# Fitting a nanobody to a glutaredoxin-like protein

The site on this glutaredoxin-like protein from Nakaseomyces mixes aromatic rings, charged side chains and exposed loop backbone. A binder must cover the greasy parts while finding partners for the polar groups it buries. All structures and outcomes here are unverified predictions from a model, not measurements.

Target sequence: MRSCLPRRLIQTATTGVSKGGVKLTLFSKPQCGLCEEAKEIIEDVLESDAIPKHNISMNIVNINQLNNKKWWDLYCFDIPVLHIEKDNDKESLFKMMHRIDEDVLVDKIQTYLK

Starting nanobody: QVQLQESGGGLVQAGGSLRLSCAASGRTDDLDMMGWFRQAPGKEREFVAAVTIVDGRTYYADSVKGRFTISRDNAKNTVFLQMNSLKPEDTAVYYCAGQDDGYDLSYESERTYWGKGTQVTVSS

The predicted pose of the binder on its target:
Amino acid sequence: MRSCLPRRLIQTATTGVSKGGVKLTLFSKPQCGLCEEAKEIIEDVLESDAIPKHNISMNIVNINQLNNKKWWDLYCFDIPVLHIEKDNDKESLFKMMHRIDEDVLVDKIQTYLK
Amino acid sequence: QVQLQESGGGLVQAGGSLRLSCAASGRTDDLDMMGWFRQAPGKEREFVAAVTIVDGRTYYADSVKGRFTISRDNAKNTVFLQMNSLKPEDTAVYYCAGQDDGYDLSYESERTYWGKGTQVTVSS
């Protein structure tokens, strides 16, 4: 749920080389209850039968790390933030914030893997 | 629920100073951070400064570092933004924000609470 209009443009390096792959990036921090919940939901989705076990990468960014100030300034009051992207397609960025809706996550991954 | 009320905005000449206050009330025990954002006309809201509740660590946007100081009173219900060496580009509505730590998941609370904003206008 967006609270008051944060808009973010995120550039991420693509780690996969397979066309049709999906990259998940979770922006989080230590001692964050919703961040812990989001991680669990994502892990459960990735382990489920609805999601294939390949062509998906998952990355967690700790915004409290000194080299992540850009992400801290962007997301500090909005974490957890989840980016969902098709590999090599910058126009595909989809964001979820705060609480991760499992059904939306499943649907987005399936759509992007088509 | 947490309510945030800003005060201290106004009109000031470039080079001057202003001090903003934000009082938090309601269920403040679960707040882990408070801070300030600002929004100028026609621009997106941007981060200004934050302070963590437990250990008092402070964070600043590059555009204000060295000029603005965030602080809390010892009661931990009020945060302040001391704004020195003000420039016309600091003109904006300034919003107080409070962040919940997110551990009480049985409670339908907001992740972030926002004040209504206070206008700061810096004339050249």

Numbering is sequential along each chain, not an antibody scheme. Initially, the nanobody's Met33, Phe37, Ala50 and Ala97 surrounded target Phe77, its Phe47 and Tyr59 lay against target Trp72, and CDR3 reached the target's Gln31 to Glu37 stretch. Each variant was made from and compared with the incumbent, the best design so far.

## Y59R

Y59R was predicted to bind far worse. Tyr59 in CDR2 had packed against target Trp72, and arginine gave no reliable pose. A flexible cation was probably a poor substitute for a ring so near target Lys69.

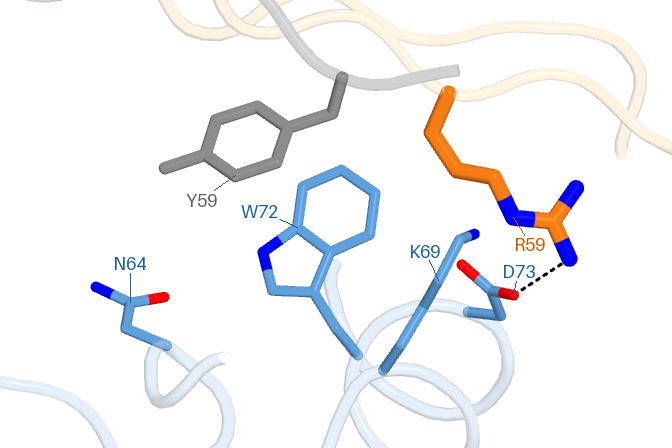
Y59R with target Lys69, Trp72 and Asp73; close-ups show old side chains in gray, new ones in orange and target residues in blue. These views use one predicted model apiece and draw its polar contacts as dashes; the discussion ignores those that don't recur across predictions.

## Y59H

Y59H left predicted affinity essentially unchanged and was not adopted. Histidine still rested against target Trp72, suggesting that a smaller aromatic ring sufficed.

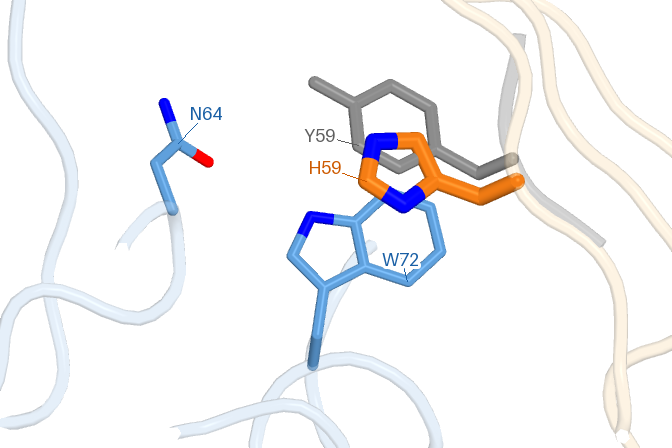
Y59H with target Asn64 and Trp72.

## D101T, G102F, L105Y and Y107K

These CDR3 mutations came out behind in the prediction. Thr101 hydrogen-bonded backbone to backbone with target Gly33 and Leu34, but Phe102 lost glycine's bond to Leu34. Tyr105 gave up leucine's packing on target Glu37, Lys107 found no steady partner, and the binder's Tyr103 left target Gln31 and Cys32. No single mutation could be blamed.

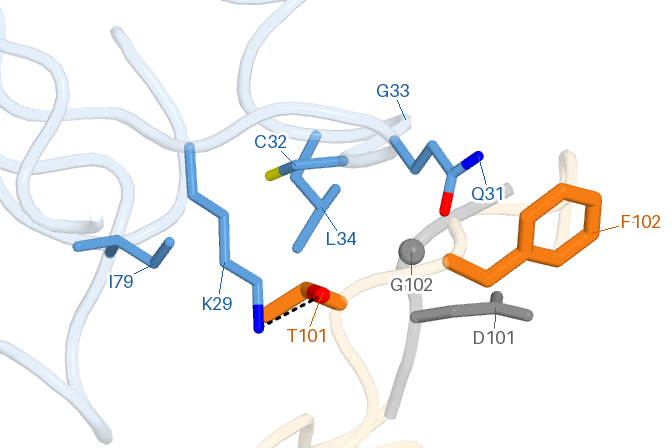
D101T and G102F with target Lys29, Cys32, Gly33 and Leu34.

## D32E, A50H, D101L and R111F

Predicted affinity fell sharply with this set, and no pose was dependable. It altered a CDR1 salt bridge to target Lys29, a small CDR2 residue against target Phe77, and CDR3 contacts with target Gly33, Leu34 and His98. Every replacement was bulkier, so crowding was plausible.

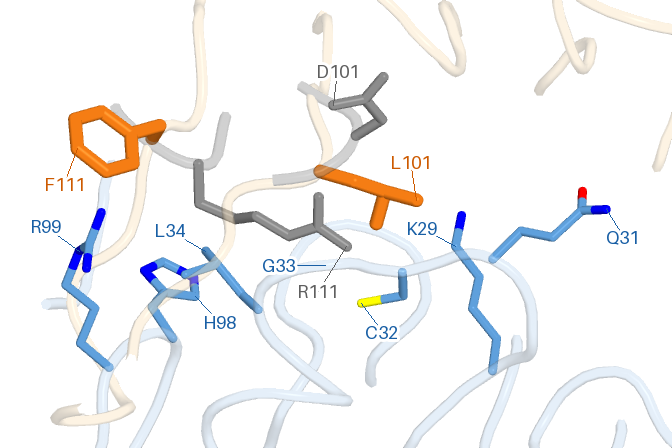
R111F and D101L laid onto the incumbent's pose, with target Lys29, Leu34 and His98.

## Y59D, E110L, R111Y and T112I

The calculation strongly disfavored this variant, which had no convincing pose. Asp59 removed the ring beside target Trp72, Tyr111 replaced the arginine against target Leu34 and His98, and Ile112 lacked the hydroxyl of a threonine that had bonded to target Phe77's backbone. Glu110 had made no lasting contact.

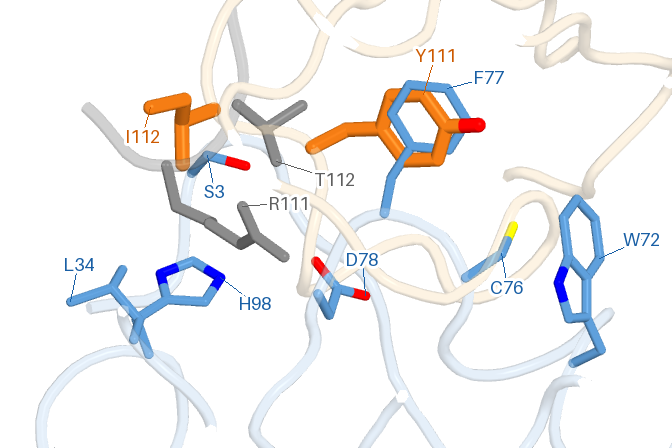
R111Y and T112I laid onto the incumbent's pose, with target Leu34, Phe77 and His98.

## Y103S

Y103S was predicted to impair binding. This CDR3 tyrosine had covered target Gln31 through Gly33 and hydrogen-bonded to target Glu36 and the Cys32 backbone. Serine, apparently too short, held none of these contacts, and binder Asp101 also lost its bond to target Gly33.

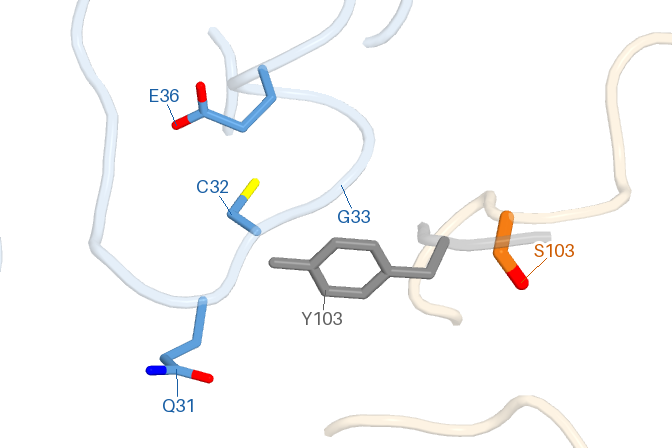
Y103S with target Gln31, Cys32, Gly33 and Glu36.

## Q99R

Q99R was predicted to improve binding and became the incumbent. Glutamine in CDR3 had hydrogen-bonded to target Lys29 and the Cys76 backbone while touching Phe77. Arginine packed on target Phe77 and Ile79 and bonded to their backbones, as suits a long side chain tipped with donors. Target Lys29 switched its salt bridge from binder Asp32 to Asp101, which gained a backbone bond to target Leu34, while binder Tyr103 left target Cys32.

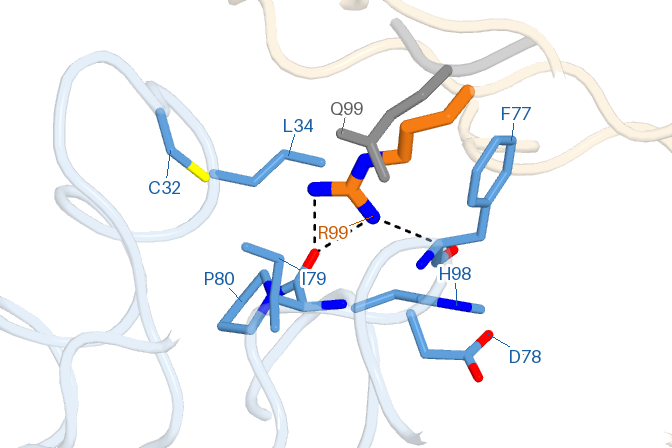
Q99R with target Phe77, Asp78 and Ile79.

## Y103S with Arg99 present

This time Y103S was neutral in the prediction and was not kept. Tyr103 now only grazed target Gly33, so serine's lack of contact presumably cost little. The same mutation could thus matter differently once its surroundings had shifted.

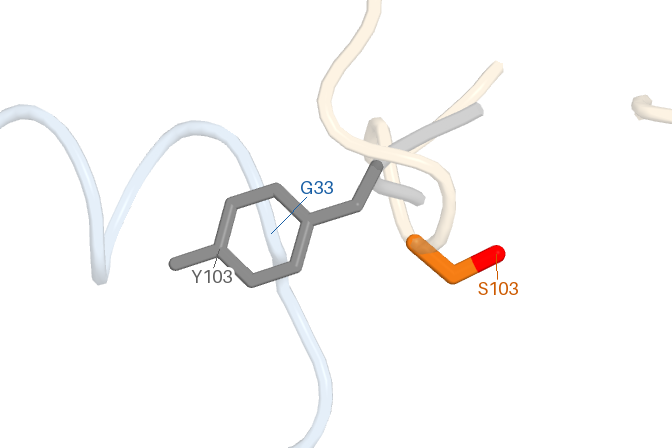
Y103S with target Gly33, the old binder laid onto the new pose.

## R111Y

With R111Y, predicted affinity fell steeply. Arg111 in CDR3 had packed on target Leu34, close to the like charge of the target's own Arg99. Tyrosine removed that charge yet yielded no reliable pose, perhaps because its broad, rigid ring did not fit.

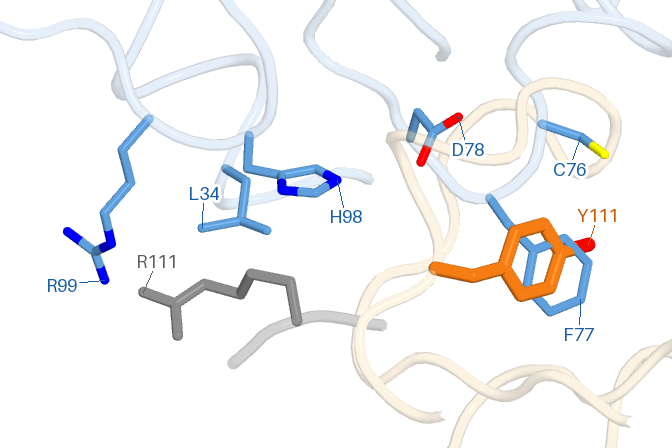
R111Y laid onto the incumbent's pose, with target Leu34, His98 and Arg99.

## G35L, A97Y, R99D and D101L

This combination came out far behind in the prediction, without a credible pose. It enlarged the binder's Gly35 and Ala97 beside target Phe77, reversed the charge at binder position 99, and removed the carboxylate paired with target Lys29. Any of these could have been responsible.

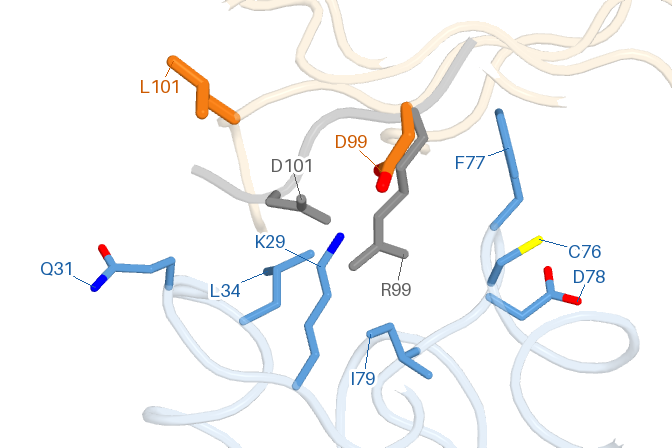
D101L and R99D laid onto the incumbent's pose, with target Lys29, Phe77 and Ile79.

## G98E and T112E

This CDR3 pair was predicted to bind worse. Glu98, like glycine, only brushed target Phe77, while Glu112 lost threonine's packing and hydrogen bond there. Binder Arg99 also lost its bond to Phe77, and target Lys29 returned from Asp101 to Asp32. Carboxylates probably suited this aromatic neighborhood poorly.

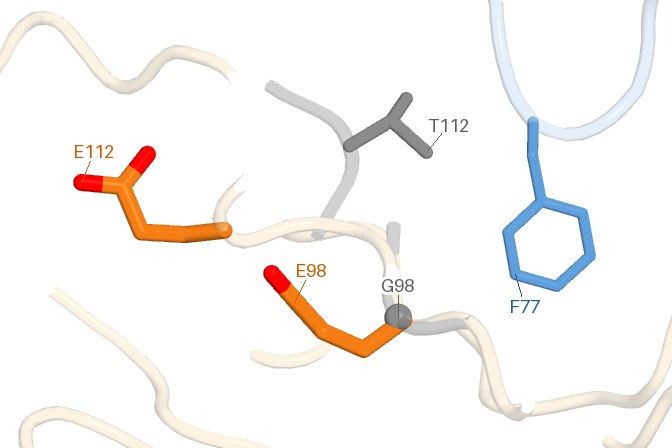
T112E and G98E with target Phe77, the old binder laid onto the new pose.

## D100N and Y103N

Predicted affinity rose with these CDR3 mutations, and both were carried forward. Asn100, like aspartate, scarcely met target Leu34. Asn103 replaced a glancing contact with hydrogen bonds to the backbones of target Gln31 and Gly33, although binder Arg99 lost its bond to target Phe77. The amide at 103 offered a plausible explanation, but neither mutation was tested alone.

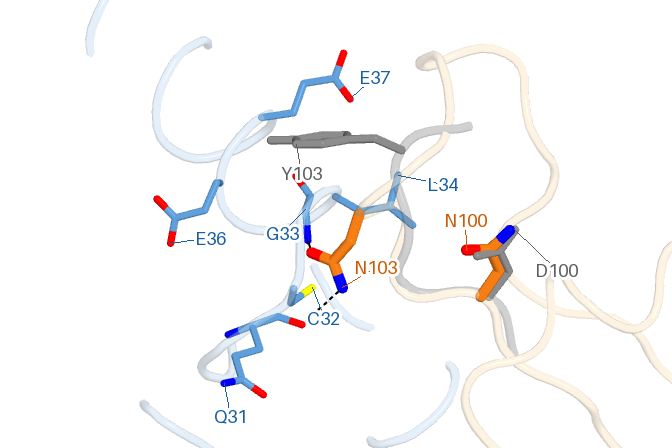
Y103N and D100N with target Gln31, Gly33 and Leu34.

## R99Q, G102P, S109G and R111Q

This CDR3 set came out level in the prediction, so the incumbent stayed. Gln99 traded target Ile79 for a bond to the Cys76 backbone, and Asp101 lost its salt bridge and backbone bonds. Meanwhile Pro102 packed on target Cys32 and bonded to Gly33 and Leu34, Gln111 added packing on target His98, and Gly109 made no steady contact. Gains and losses seemingly balanced.

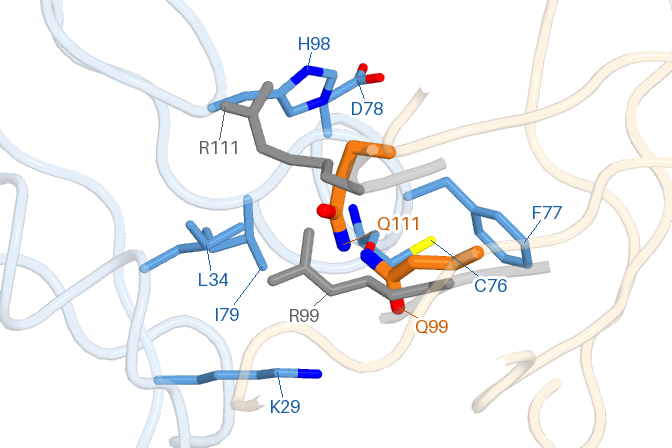
R99Q and R111Q with target Leu34, Cys76, Phe77 and His98.

## Y59N and R99Y

The calculation heavily disfavored this pair. Asn59 still touched target Trp72, and Tyr99 retained contact with target Phe77 and the bond to Ile79's backbone, losing the packing on Ile79. These modest changes did not explain so large a drop.

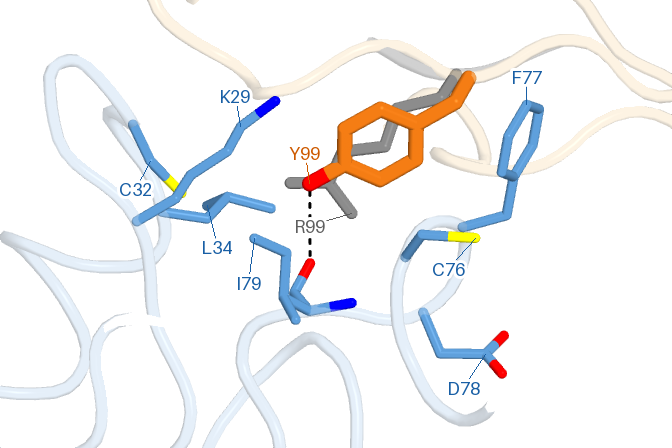
R99Y with target Lys29, Phe77 and Ile79.

## D101K

D101K was predicted to impair binding severely. Asp101 had paired with target Lys29 and made backbone bonds to target Gly33 and Leu34; lysine kept none of this. Binder Arg99 and Asn103 also let go of target Ile79 and Gln31, respectively. Repulsion from Lys29 may have displaced the loop.

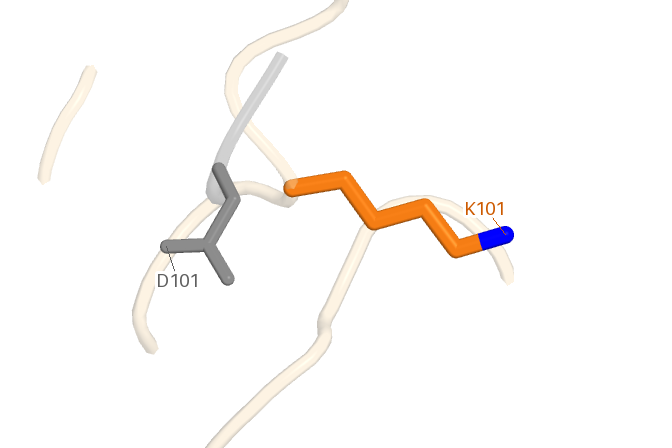
D101K, the old binder laid onto the new pose, with no target residue close enough to draw.

## G102R

G102R made no appreciable difference to predicted affinity and was set aside. Arginine, like glycine, only skimmed target Leu34. Nearby hydrogen bonds were reshuffled: binder Arg99 moved from target Ile79 to Cys76, while binder Arg111 bonded to Ile79 and Thr112 to target Asp78.

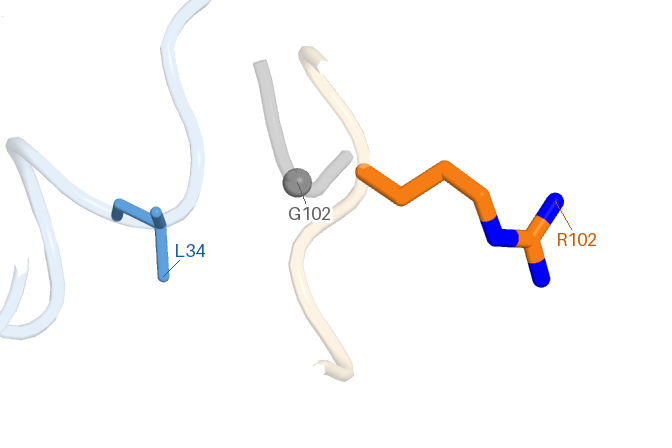
G102R with target Leu34.

## M33L, E108S, S109G and R111P

The calculation favored this variant, which became the incumbent. Leu33 in CDR1 kept methionine's contact with target Phe77 but not Trp72. In CDR3, Pro111 packed on target His98 instead of Leu34, while Ser108 and Gly109, like their predecessors, had little or no contact. Binder Arg99 regained its bond to target Phe77. Proline and glycine may have reshaped the loop, but individual contributions were unresolved.

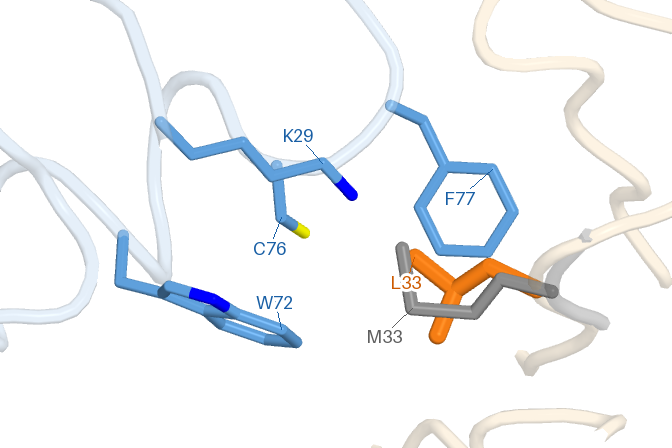
M33L with target Trp72 and Phe77.

## M34Y, A50Y, R99F and T112S

Predicted affinity fell drastically with these mutations, and no trustworthy pose emerged. All altered binder residues near target Phe77. The added rings may have crowded it, Phe99 lacked arginine's donors for the target backbone, and Ser112 lacked threonine's methyl group.

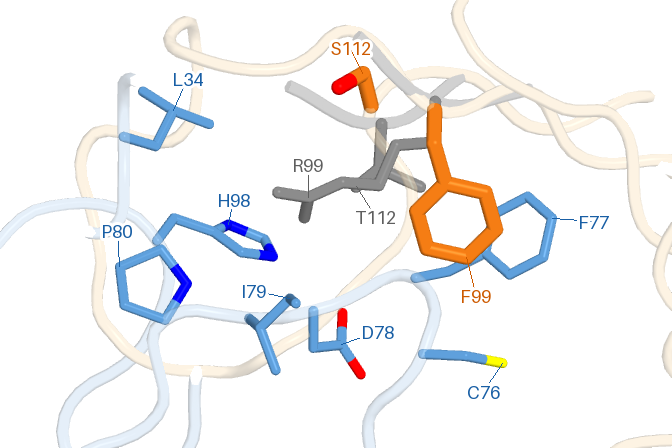
R99F and T112S laid onto the incumbent's pose, with target Phe77 and Ile79.

## R99Q

R99Q alone was predicted to bind far worse and gave no reliable pose. It removed the arginine that packed on and bonded to target Phe77 and Ile79. Glutamine had been workable in the starting design and alongside Pro102 and Gln111, so this version of the loop had apparently come to depend on arginine.

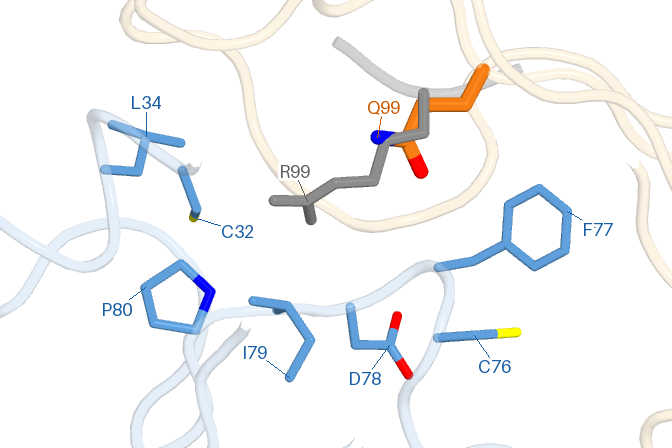
R99Q with target Cys76, Phe77 and Ile79.

## What this target wants

The best design carried M33L, Q99R, D100N, Y103N, E108S, S109G and R111P. It was predicted to bind far better than the start, with a confidently modelled interface.

Final nanobody: QVQLQESGGGLVQAGGSLRLSCAASGRTDDLDLMGWFRQAPGKEREFVAAVTIVDGRTYYADSVKGRFTISRDNAKNTVFLQMNSLKPEDTAVYYCAGRNDGNDLSYSGEPTYWGKGTQVTVSS

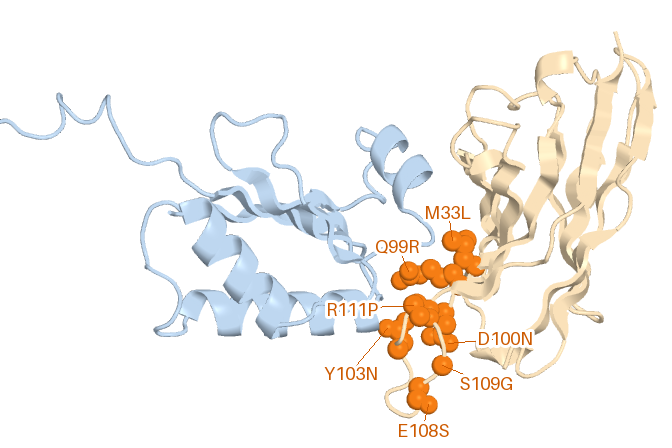
The final complex, with the target pale blue, the binder pale orange and side chains that differ from the start as orange spheres.

The predictions favored enclosing target Phe77 with the binder's Leu33, Phe37, Ala50, Ala97 and Thr112, and covering target Trp72 with Phe47 and a ring at 59, either tyrosine or histidine. Binder Tyr60 and Asp62 held target Lys69, though neither was varied.

In CDR3, the calculation favored Arg99 for the backbone of target Phe77 and Ile79, and Asp101 opposite target Lys29. The best design also had a small amide at 103 for the target's Gln31 and Gly33 backbone and a compact proline at 111 against target His98, each introduced alongside other mutations.

The clearest things to avoid, by prediction, were arginine at binder position 59, lysine at 101, tyrosine at 111, and glutamine at 99 in the final loop. Added bulk or negative charge around target Phe77 also looked unfavorable, though that evidence came only from combined mutations.